# Reading an antibody interface on an acyl carrier protein

The target is an acyl carrier protein from Agathobacter, a member of a family that carries growing acyl chains between enzymes. Its binding site is a largely acidic surface, where a glutamate-rich helix runs into a loop containing proline, arginine and aspartates.

Target sequence: MSTREQLMEILEELRPDIDFENEQALIDDHIMESFDVVALVSSLADEFDITVRPKDLLPKNFNNVDAMVELIERLMEE

Starting antibody Fv: VH: QVQLVESGGGVVQPGRSLRLSCAASGFTLSDYLMHWVRQTTGKGLEWVAIILRSGRRKYYADSVKGRLTISRDNSKNTLYLQMNSLRVEDTALYYCARQSLIRGKKGEFSFIWGQGTMVTVSS VL: DIQMTQSPSTLSASVGDRVTITCRASQSISSILAWYQQKPGKAPNLLIYKASNLQSGVPSRFSGSGSGTEFTLTISSLQPDDFATYYCQQYGLPSTFGQGTRVEIK

Modelled complex:
Amino acid sequence: MSTREQLMEILEELRPDIDFENEQALIDDHIMESFDVVALVSSLADEFDITVRPKDLLPKNFNNVDAMVELIERLMEE
Amino acid sequence: QVQLVESGGGVVQPGRSLRLSCAASGFTLSDYLMHWVRQTTGKGLEWVAIILRSGRRKYYADSVKGRLTISRDNSKNTLYLQMNSLRVEDTALYYCARQSLIRGKKGEFSFIWGQGTMVTVSS
Amino acid sequence: DIQMTQSPSTLSASVGDRVTITCRASQSISSILAWYQQKPGKAPNLLIYKASNLQSGVPSRFSGSGSGTEFTLTISSLQPDDFATYYCQQYGLPSTFGQGTRVEIK
């Protein structure tokens, strides 16, 4: 499965009520809350064997699926 | 007009099987989260199962795992509940329900119910 | 599965009363909670979603509050149309309903 497909399964399980594929401002519009981000980061660490550090917790990295995929792939290369 | 119509209920003996159907009209079933919820006479609502939009992920209440199976047929726009090894405790009015997705901060949540189909499990 | 416990199970009230129903989750559910009203012989109607968001068409006398494990539904001034059974639902996965609260005329 691609990084995007794995991410989408995590997101859908976390918040099945959010239309992640079509949202561009998940953080900026408060569609995802801080509780959601904490849970998401934990799932990403486990699934992708990455460390999401405080410096990575920026709205631009989590506002849409494309940005999250880019973050994950960058962190996997480190 | 959005409509959900359940069917396939009836009276069956314990240990038998039944398949419930939920015909959807006015929307594409695979664009939404679809649920089965049941209600016993004189008791409250009990959530039973959900199928997510992809159709690959399904979740069940502990009380029905391994016996009841949610599925759908996109070509018929129909949701199903396969009920095996039925017990007296499964006696209930079974609803299908459609849950909308939230999109944007202005998105409105909705939860649309069918009329229900009665399942009675007795000897 | 997360257990949802409503209190009270039955509530007697008069028209004009302020009514409060509580729902407790066995573990934190953030704000992923809905409230429903059901009258005999009818399917439930959604009143509130995301703990405090009033569904379109629902009278403003209904309000919801809470997060985490403790949630309340309030009817500020009970009307004759409000005698019904009320349910909370946590709509995470797997979902669960509370056992219901029957509001009846005093």

The prefixes H: and L: mark the antibody's heavy and light chains, and unprefixed residues belong to the target. Numbering is sequential along each chain. Every structure and verdict here comes from computed predictions, with no affinity measured.

At the start, CDR-H2 faces E9, E12 and E13, CDR-H3 follows the loop at D17 and D19, and the light chain meets R15 and P16. Each round is compared with the working design, the best so far.

## H:G104T/H:K105E

True or false: with H:G104T/H:K105E, the antibody is predicted to bind less well? True, so the pair is dropped.

In CDR-H3, the backbone of H:G104 hydrogen-bonds to E23, and H:K105 rests against D29. The variant cannot be placed reliably. Threonine may restrict the loop, or glutamate may repel the acidic surface, but this round cannot separate the two.

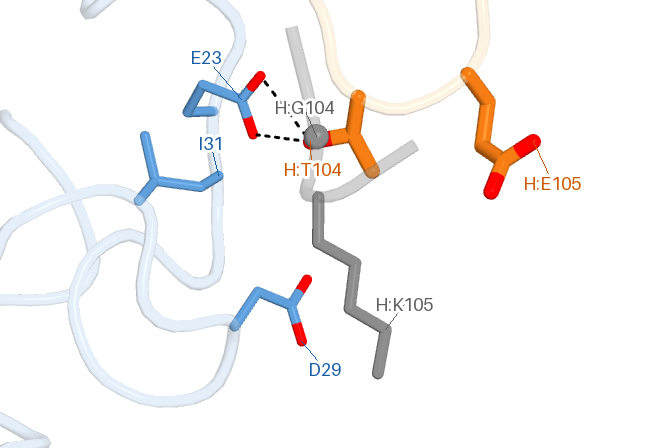
H:G104T/H:K105E near E23, D29 and I31, with old side chains gray, new ones orange and target residues blue. Only one of the repeated predictions is pictured each time, with dashes for its possible hydrogen bonds; a bond that most other predictions lack is treated as absent in the text.

## L:S30A/L:L93Y

If L:S30A/L:L93Y were the only difference, would predicted binding stay the same? Yes, roughly, and the working design stands.

L:S30 in CDR-L1 only grazes F35, and alanine makes no consistent contact. In CDR-L3, tyrosine lies against P16 as leucine did. The heavy chain gains packing on D17 and I18 but loses some on E12 and E13, perhaps an even trade.

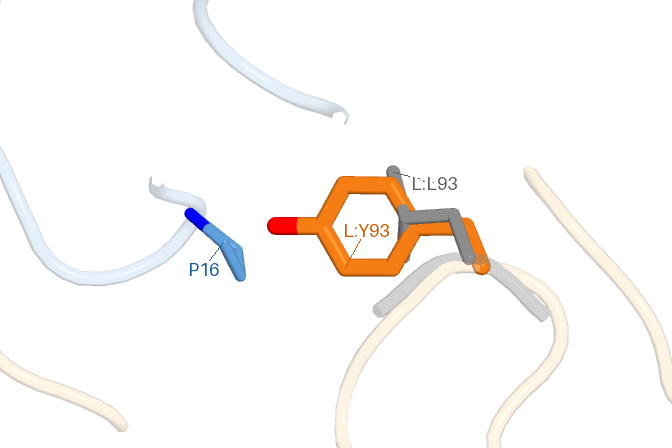
L:L93Y beside P16, with the old binder laid onto the new pose.

## H:L52Y/H:R57Y

What is the call on H:L52Y/H:R57Y: keep, cut or indifferent? Cut, since predicted binding worsens.

In CDR-H2, H:L52 packs against E12 while H:R57 forms salt bridges with E9 and E13. With both tyrosines, the model finds no dependable pose. Lost positive charge and crowding by the rings are both plausible causes.

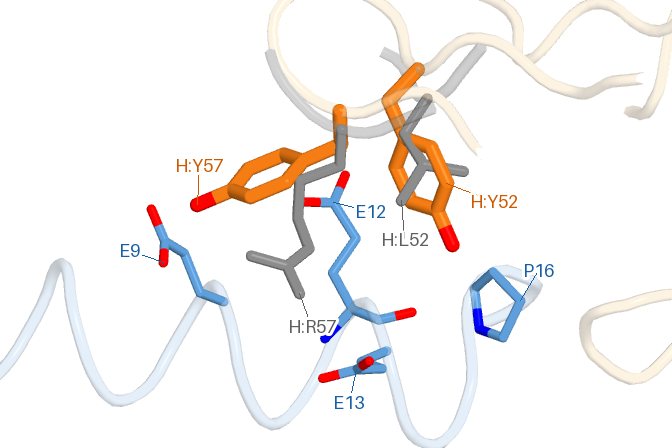
H:L52Y/H:R57Y near E9, E12, E13 and P16, with the variant laid onto the earlier pose.

## H:L101M

Is H:L101M tolerated without loss of predicted affinity? Yes, with little change, so leucine stays.

This CDR-H3 leucine sits against D17 and D19, whereas methionine reaches I18 and D19. One hydrophobic side chain seems to substitute for another, exchanging neighbours without a net gain.

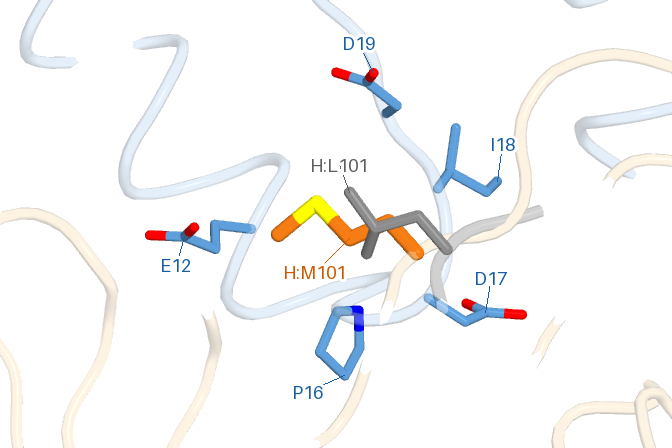
H:L101M with E12, P16, D17, I18 and D19.

## H:G104D

Would H:G104D hurt how the antibody sticks to the target? Yes, it is predicted to hurt, and glycine stays.

The pose with its backbone hydrogen bond to E23 gives way to an uncertain one. Aspartate may repel E23, but both variants replacing H:G104 fare worse, so the loop may also need glycine's flexibility or small size.

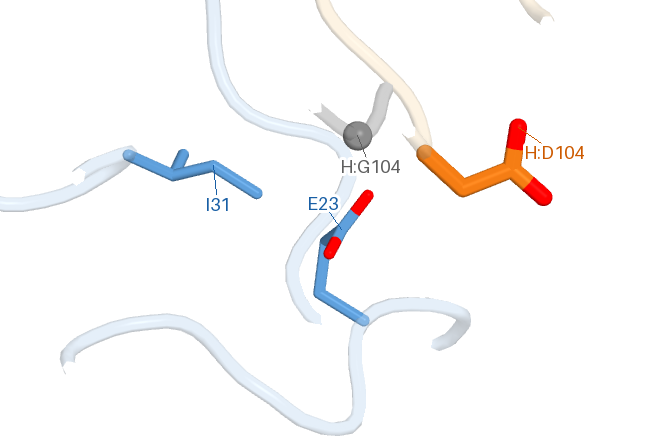
H:G104D near E23 and I31.

## L:S30F

In the model, does L:S30F tighten or loosen the complex? Neither, and the working design is unchanged.

Phenylalanine turns serine's faint touch on F35 into real packing, a natural pairing of aromatic rings. Meanwhile H:Y59 loses its packing on E13, which may offset the benefit.

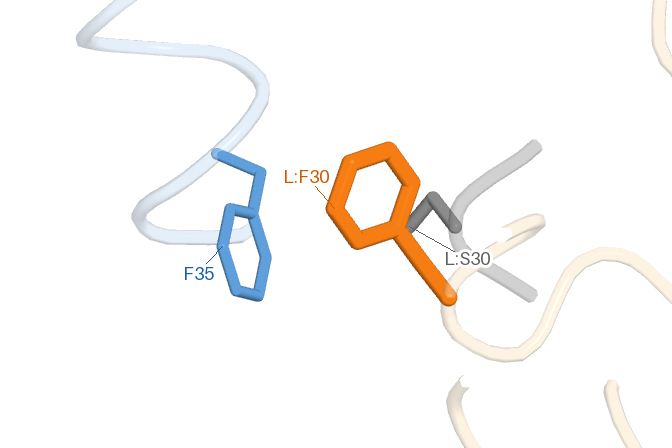
L:S30F beside F35.

## H:L52M/L:S30F

True or false: with H:L52M/L:S30F, predicted binding falls below the working design's? False; it is far better, and both mutations are carried forward.

Leucine at H:52 packed on E12, while the longer, flexible methionine spans E9, E12 and E13, plausibly lying along their carbon stems. L:F30 again meets F35. The pose shifts: H:S54 now touches M1 and hydrogen-bonds to E9, while H:R53 loses its salt bridge to D19, H:L33 eases off P16 and H:L101 leaves D17.

Since L:S30F alone was neutral, methionine probably drives the gain, though it may need the phenylalanine alongside it.

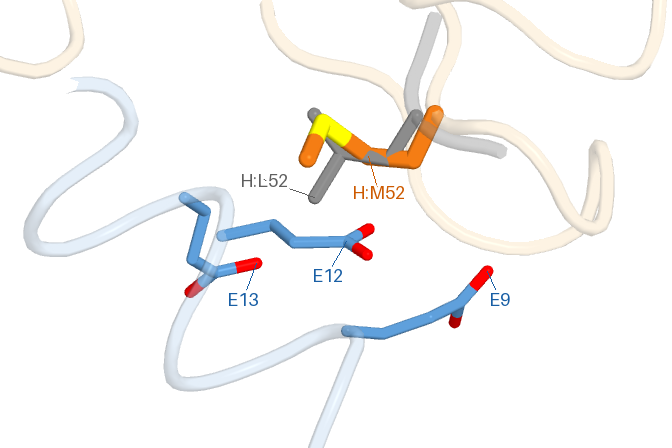
H:L52M against E9, E12 and E13, with the old binder laid onto the new pose.

## H:L101M with H:M52 and L:F30

If H:L101M were the only difference now, would predicted binding stay the same? No, it would decrease, so leucine remains.

In the shifted pose, both side chains pack on E12 and P16. The variant even adds a backbone hydrogen bond between H:I102 and P16, so the contacts do not explain the decline.

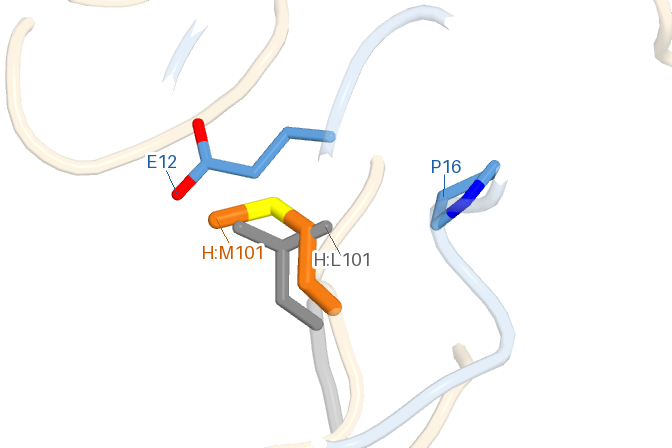
H:L101M beside E12 and P16.

## H:L33R/L:F30L

Should H:L33R/L:F30L be kept, cut or met with a shrug? Cut, because predicted binding is far worse.

H:L33 in CDR-H1 only brushes E12 and P16, while L:F30 packs on F35. The variant has no trustworthy pose. Arginine might seem suited to E12, yet it may not fit here, and leucine gives up the aromatic pairing. Either could be responsible.

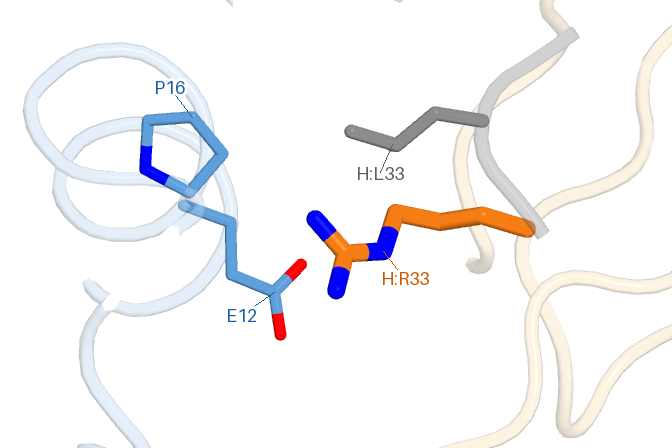
H:L33R near E12 and P16.

## H:Y59K

Is H:Y59K tolerated without loss of predicted affinity? Yes, it even improves, and lysine joins the working design.

This CDR-H2 tyrosine packed on E13 and hydrogen-bonded to it. Lysine keeps the packing and forms a salt bridge in place of the hydrogen bond. Its positive charge probably suits the acidic helix better.

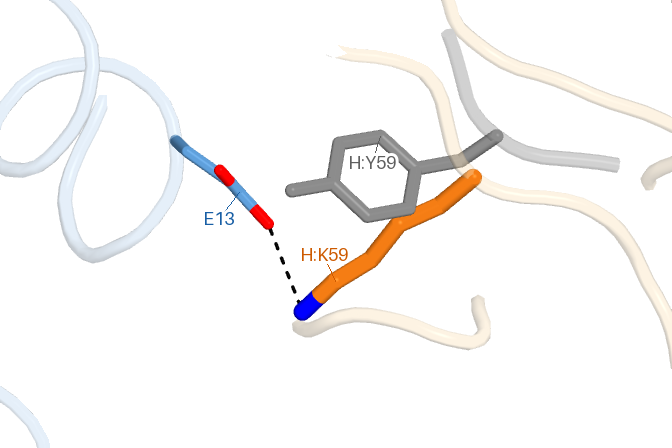
H:Y59K beside E13.

## H:R57M/H:I102N

Would H:R57M/H:I102N hurt the antibody's hold? Yes, it is predicted to hurt badly, and both are discarded.

H:R57 was packing on E9 and I10 and forming salt bridges with E13 and E47. In a different pose, methionine merely packs on E12 and E13. In CDR-H3, H:I102 lay against D17 and D19, whereas asparagine packs on D17 and hydrogen-bonds to it. The lost salt bridges are a likely cost, though neither mutation is tested alone.

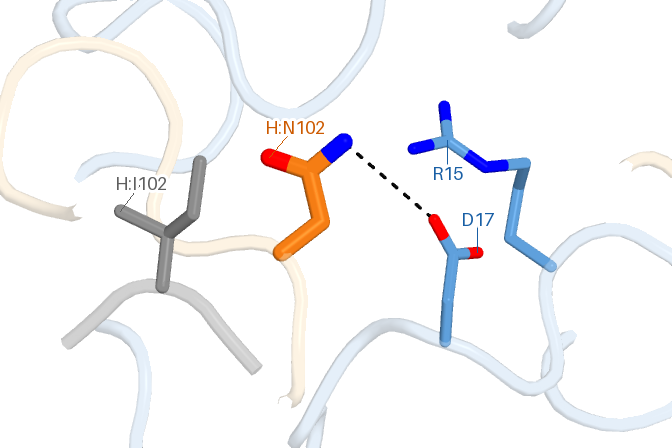
H:I102N near R15 and D17, with the old binder laid onto the new pose.

## H:R103N

Does H:R103N tighten or loosen the modelled complex? It loosens it greatly, so arginine stays.

This CDR-H3 arginine only skims D19, E21 and N22. Asparagine packs on D19, F20 and E21 and hydrogen-bonds to the backbone of F20 and E21. Closer contact thus fails to account for the result. Arginine may instead matter through longer-range attraction to the acidic loop.

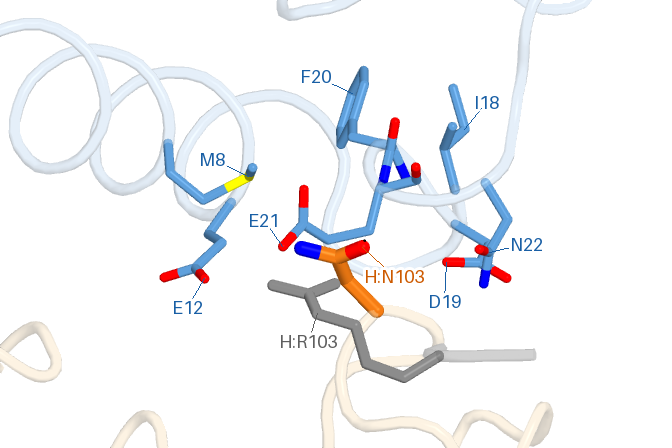
H:R103N near D19, F20, E21 and N22.

## H:L101M with H:K59

True or false: H:L101M now weakens predicted binding? True, and it is set aside.

Methionine keeps leucine's packing on E12 and P16 and extends to F20. Some contacts form elsewhere, but H:S54 loses its packing on M1 and its side-chain hydrogen bond to E9, and H:R57 stops packing on E9. The extra reach may come at the expense of CDR-H2.

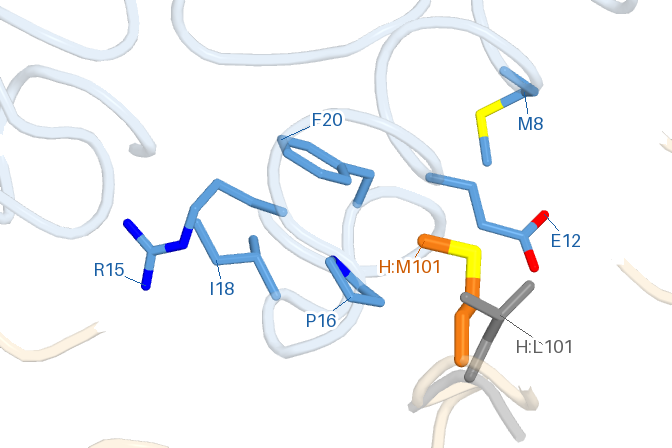
H:L101M among E12, P16 and F20.

## H:L33P

With H:L33P as the only difference, would predicted binding stay the same? No, it would increase, and proline is carried forward.

Leucine brushed E12 and P16, and proline brushes just E12. The larger changes are in CDR-H3, where H:L101 moves from E12 and P16 toward D19, and H:I102 leaves D17. The compact, rigid proline may help indirectly, by letting that loop settle differently.

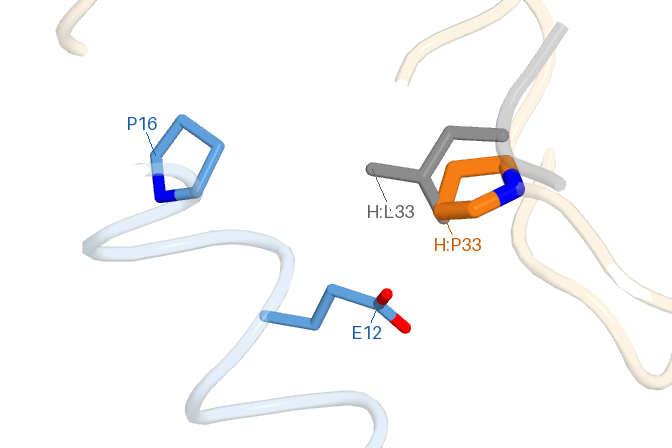
H:L33P near E12 and P16.

## H:L101M with H:P33

What is the call on H:L101M here: keep, cut or indifferent? Keep, since predicted binding improves.

Leucine now lies against D17 and D19, and methionine holds both while adding the hydrophobic I18. The same mutation was neutral or harmful before, so its value appears to depend on where the surrounding residues place it.

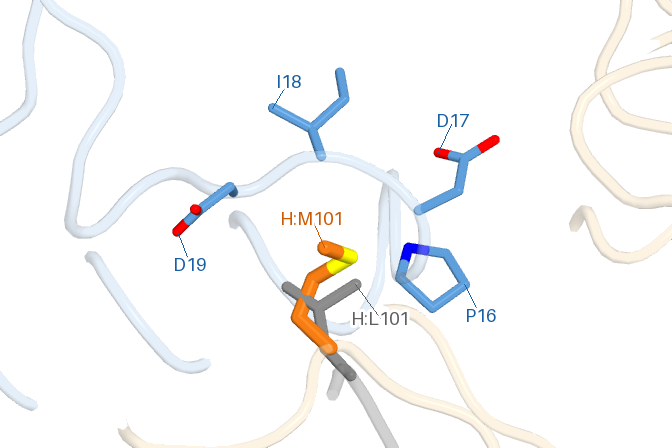
H:L101M with P16, D17, I18 and D19.

## The resulting design

The best design combines H:L33P/H:L52M/H:Y59K/H:L101M/L:S30F. Its interface is modelled with confidence, and it is predicted to bind far better than the start.

Final sequence: VH: QVQLVESGGGVVQPGRSLRLSCAASGFTLSDYPMHWVRQTTGKGLEWVAIIMRSGRRKKYADSVKGRLTISRDNSKNTLYLQMNSLRVEDTALYYCARQSMIRGKKGEFSFIWGQGTMVTVSS VL: DIQMTQSPSTLSASVGDRVTITCRASQSIFSILAWYQQKPGKAPNLLIYKASNLQSGVPSRFSGSGSGTEFTLTISSLQPDDFATYYCQQYGLPSTFGQGTRVEIK

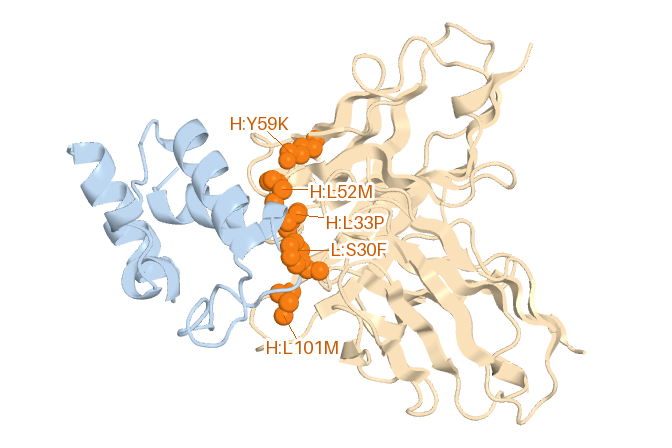
The whole final complex, with the target pale blue, the binder pale orange and side chains that differ from the start as orange spheres.

## What this target wants

The predictions favor a positively charged CDR-H2 against the acidic helices. H:R53 pairs with E12, H:R56 with E47, and H:R57 with E13 and E47. Lysine is preferred at H:59, although in the final model it only packs on E13. Among these charges, flexible methionine at H:52 covers E9, E12 and E13, and the small, polar H:S54 hydrogen-bonds to E9.

Along the target's loop, the models favor methionine at H:101 once proline occupies H:33, with the aromatic H:F109 and L:Y91 against P16 and D17. L:F30 supplies a ring for F35, though it brought no gain alone.

The predictions argue against removing the charge at H:103, and against replacing H:G104, at least in the starting pose. Paired mutations that remove H:R57, or combine arginine at H:33 with leucine at L:30, also fare poorly. Extra contacts alone are an unreliable guide, especially when they come at the cost of positive charge.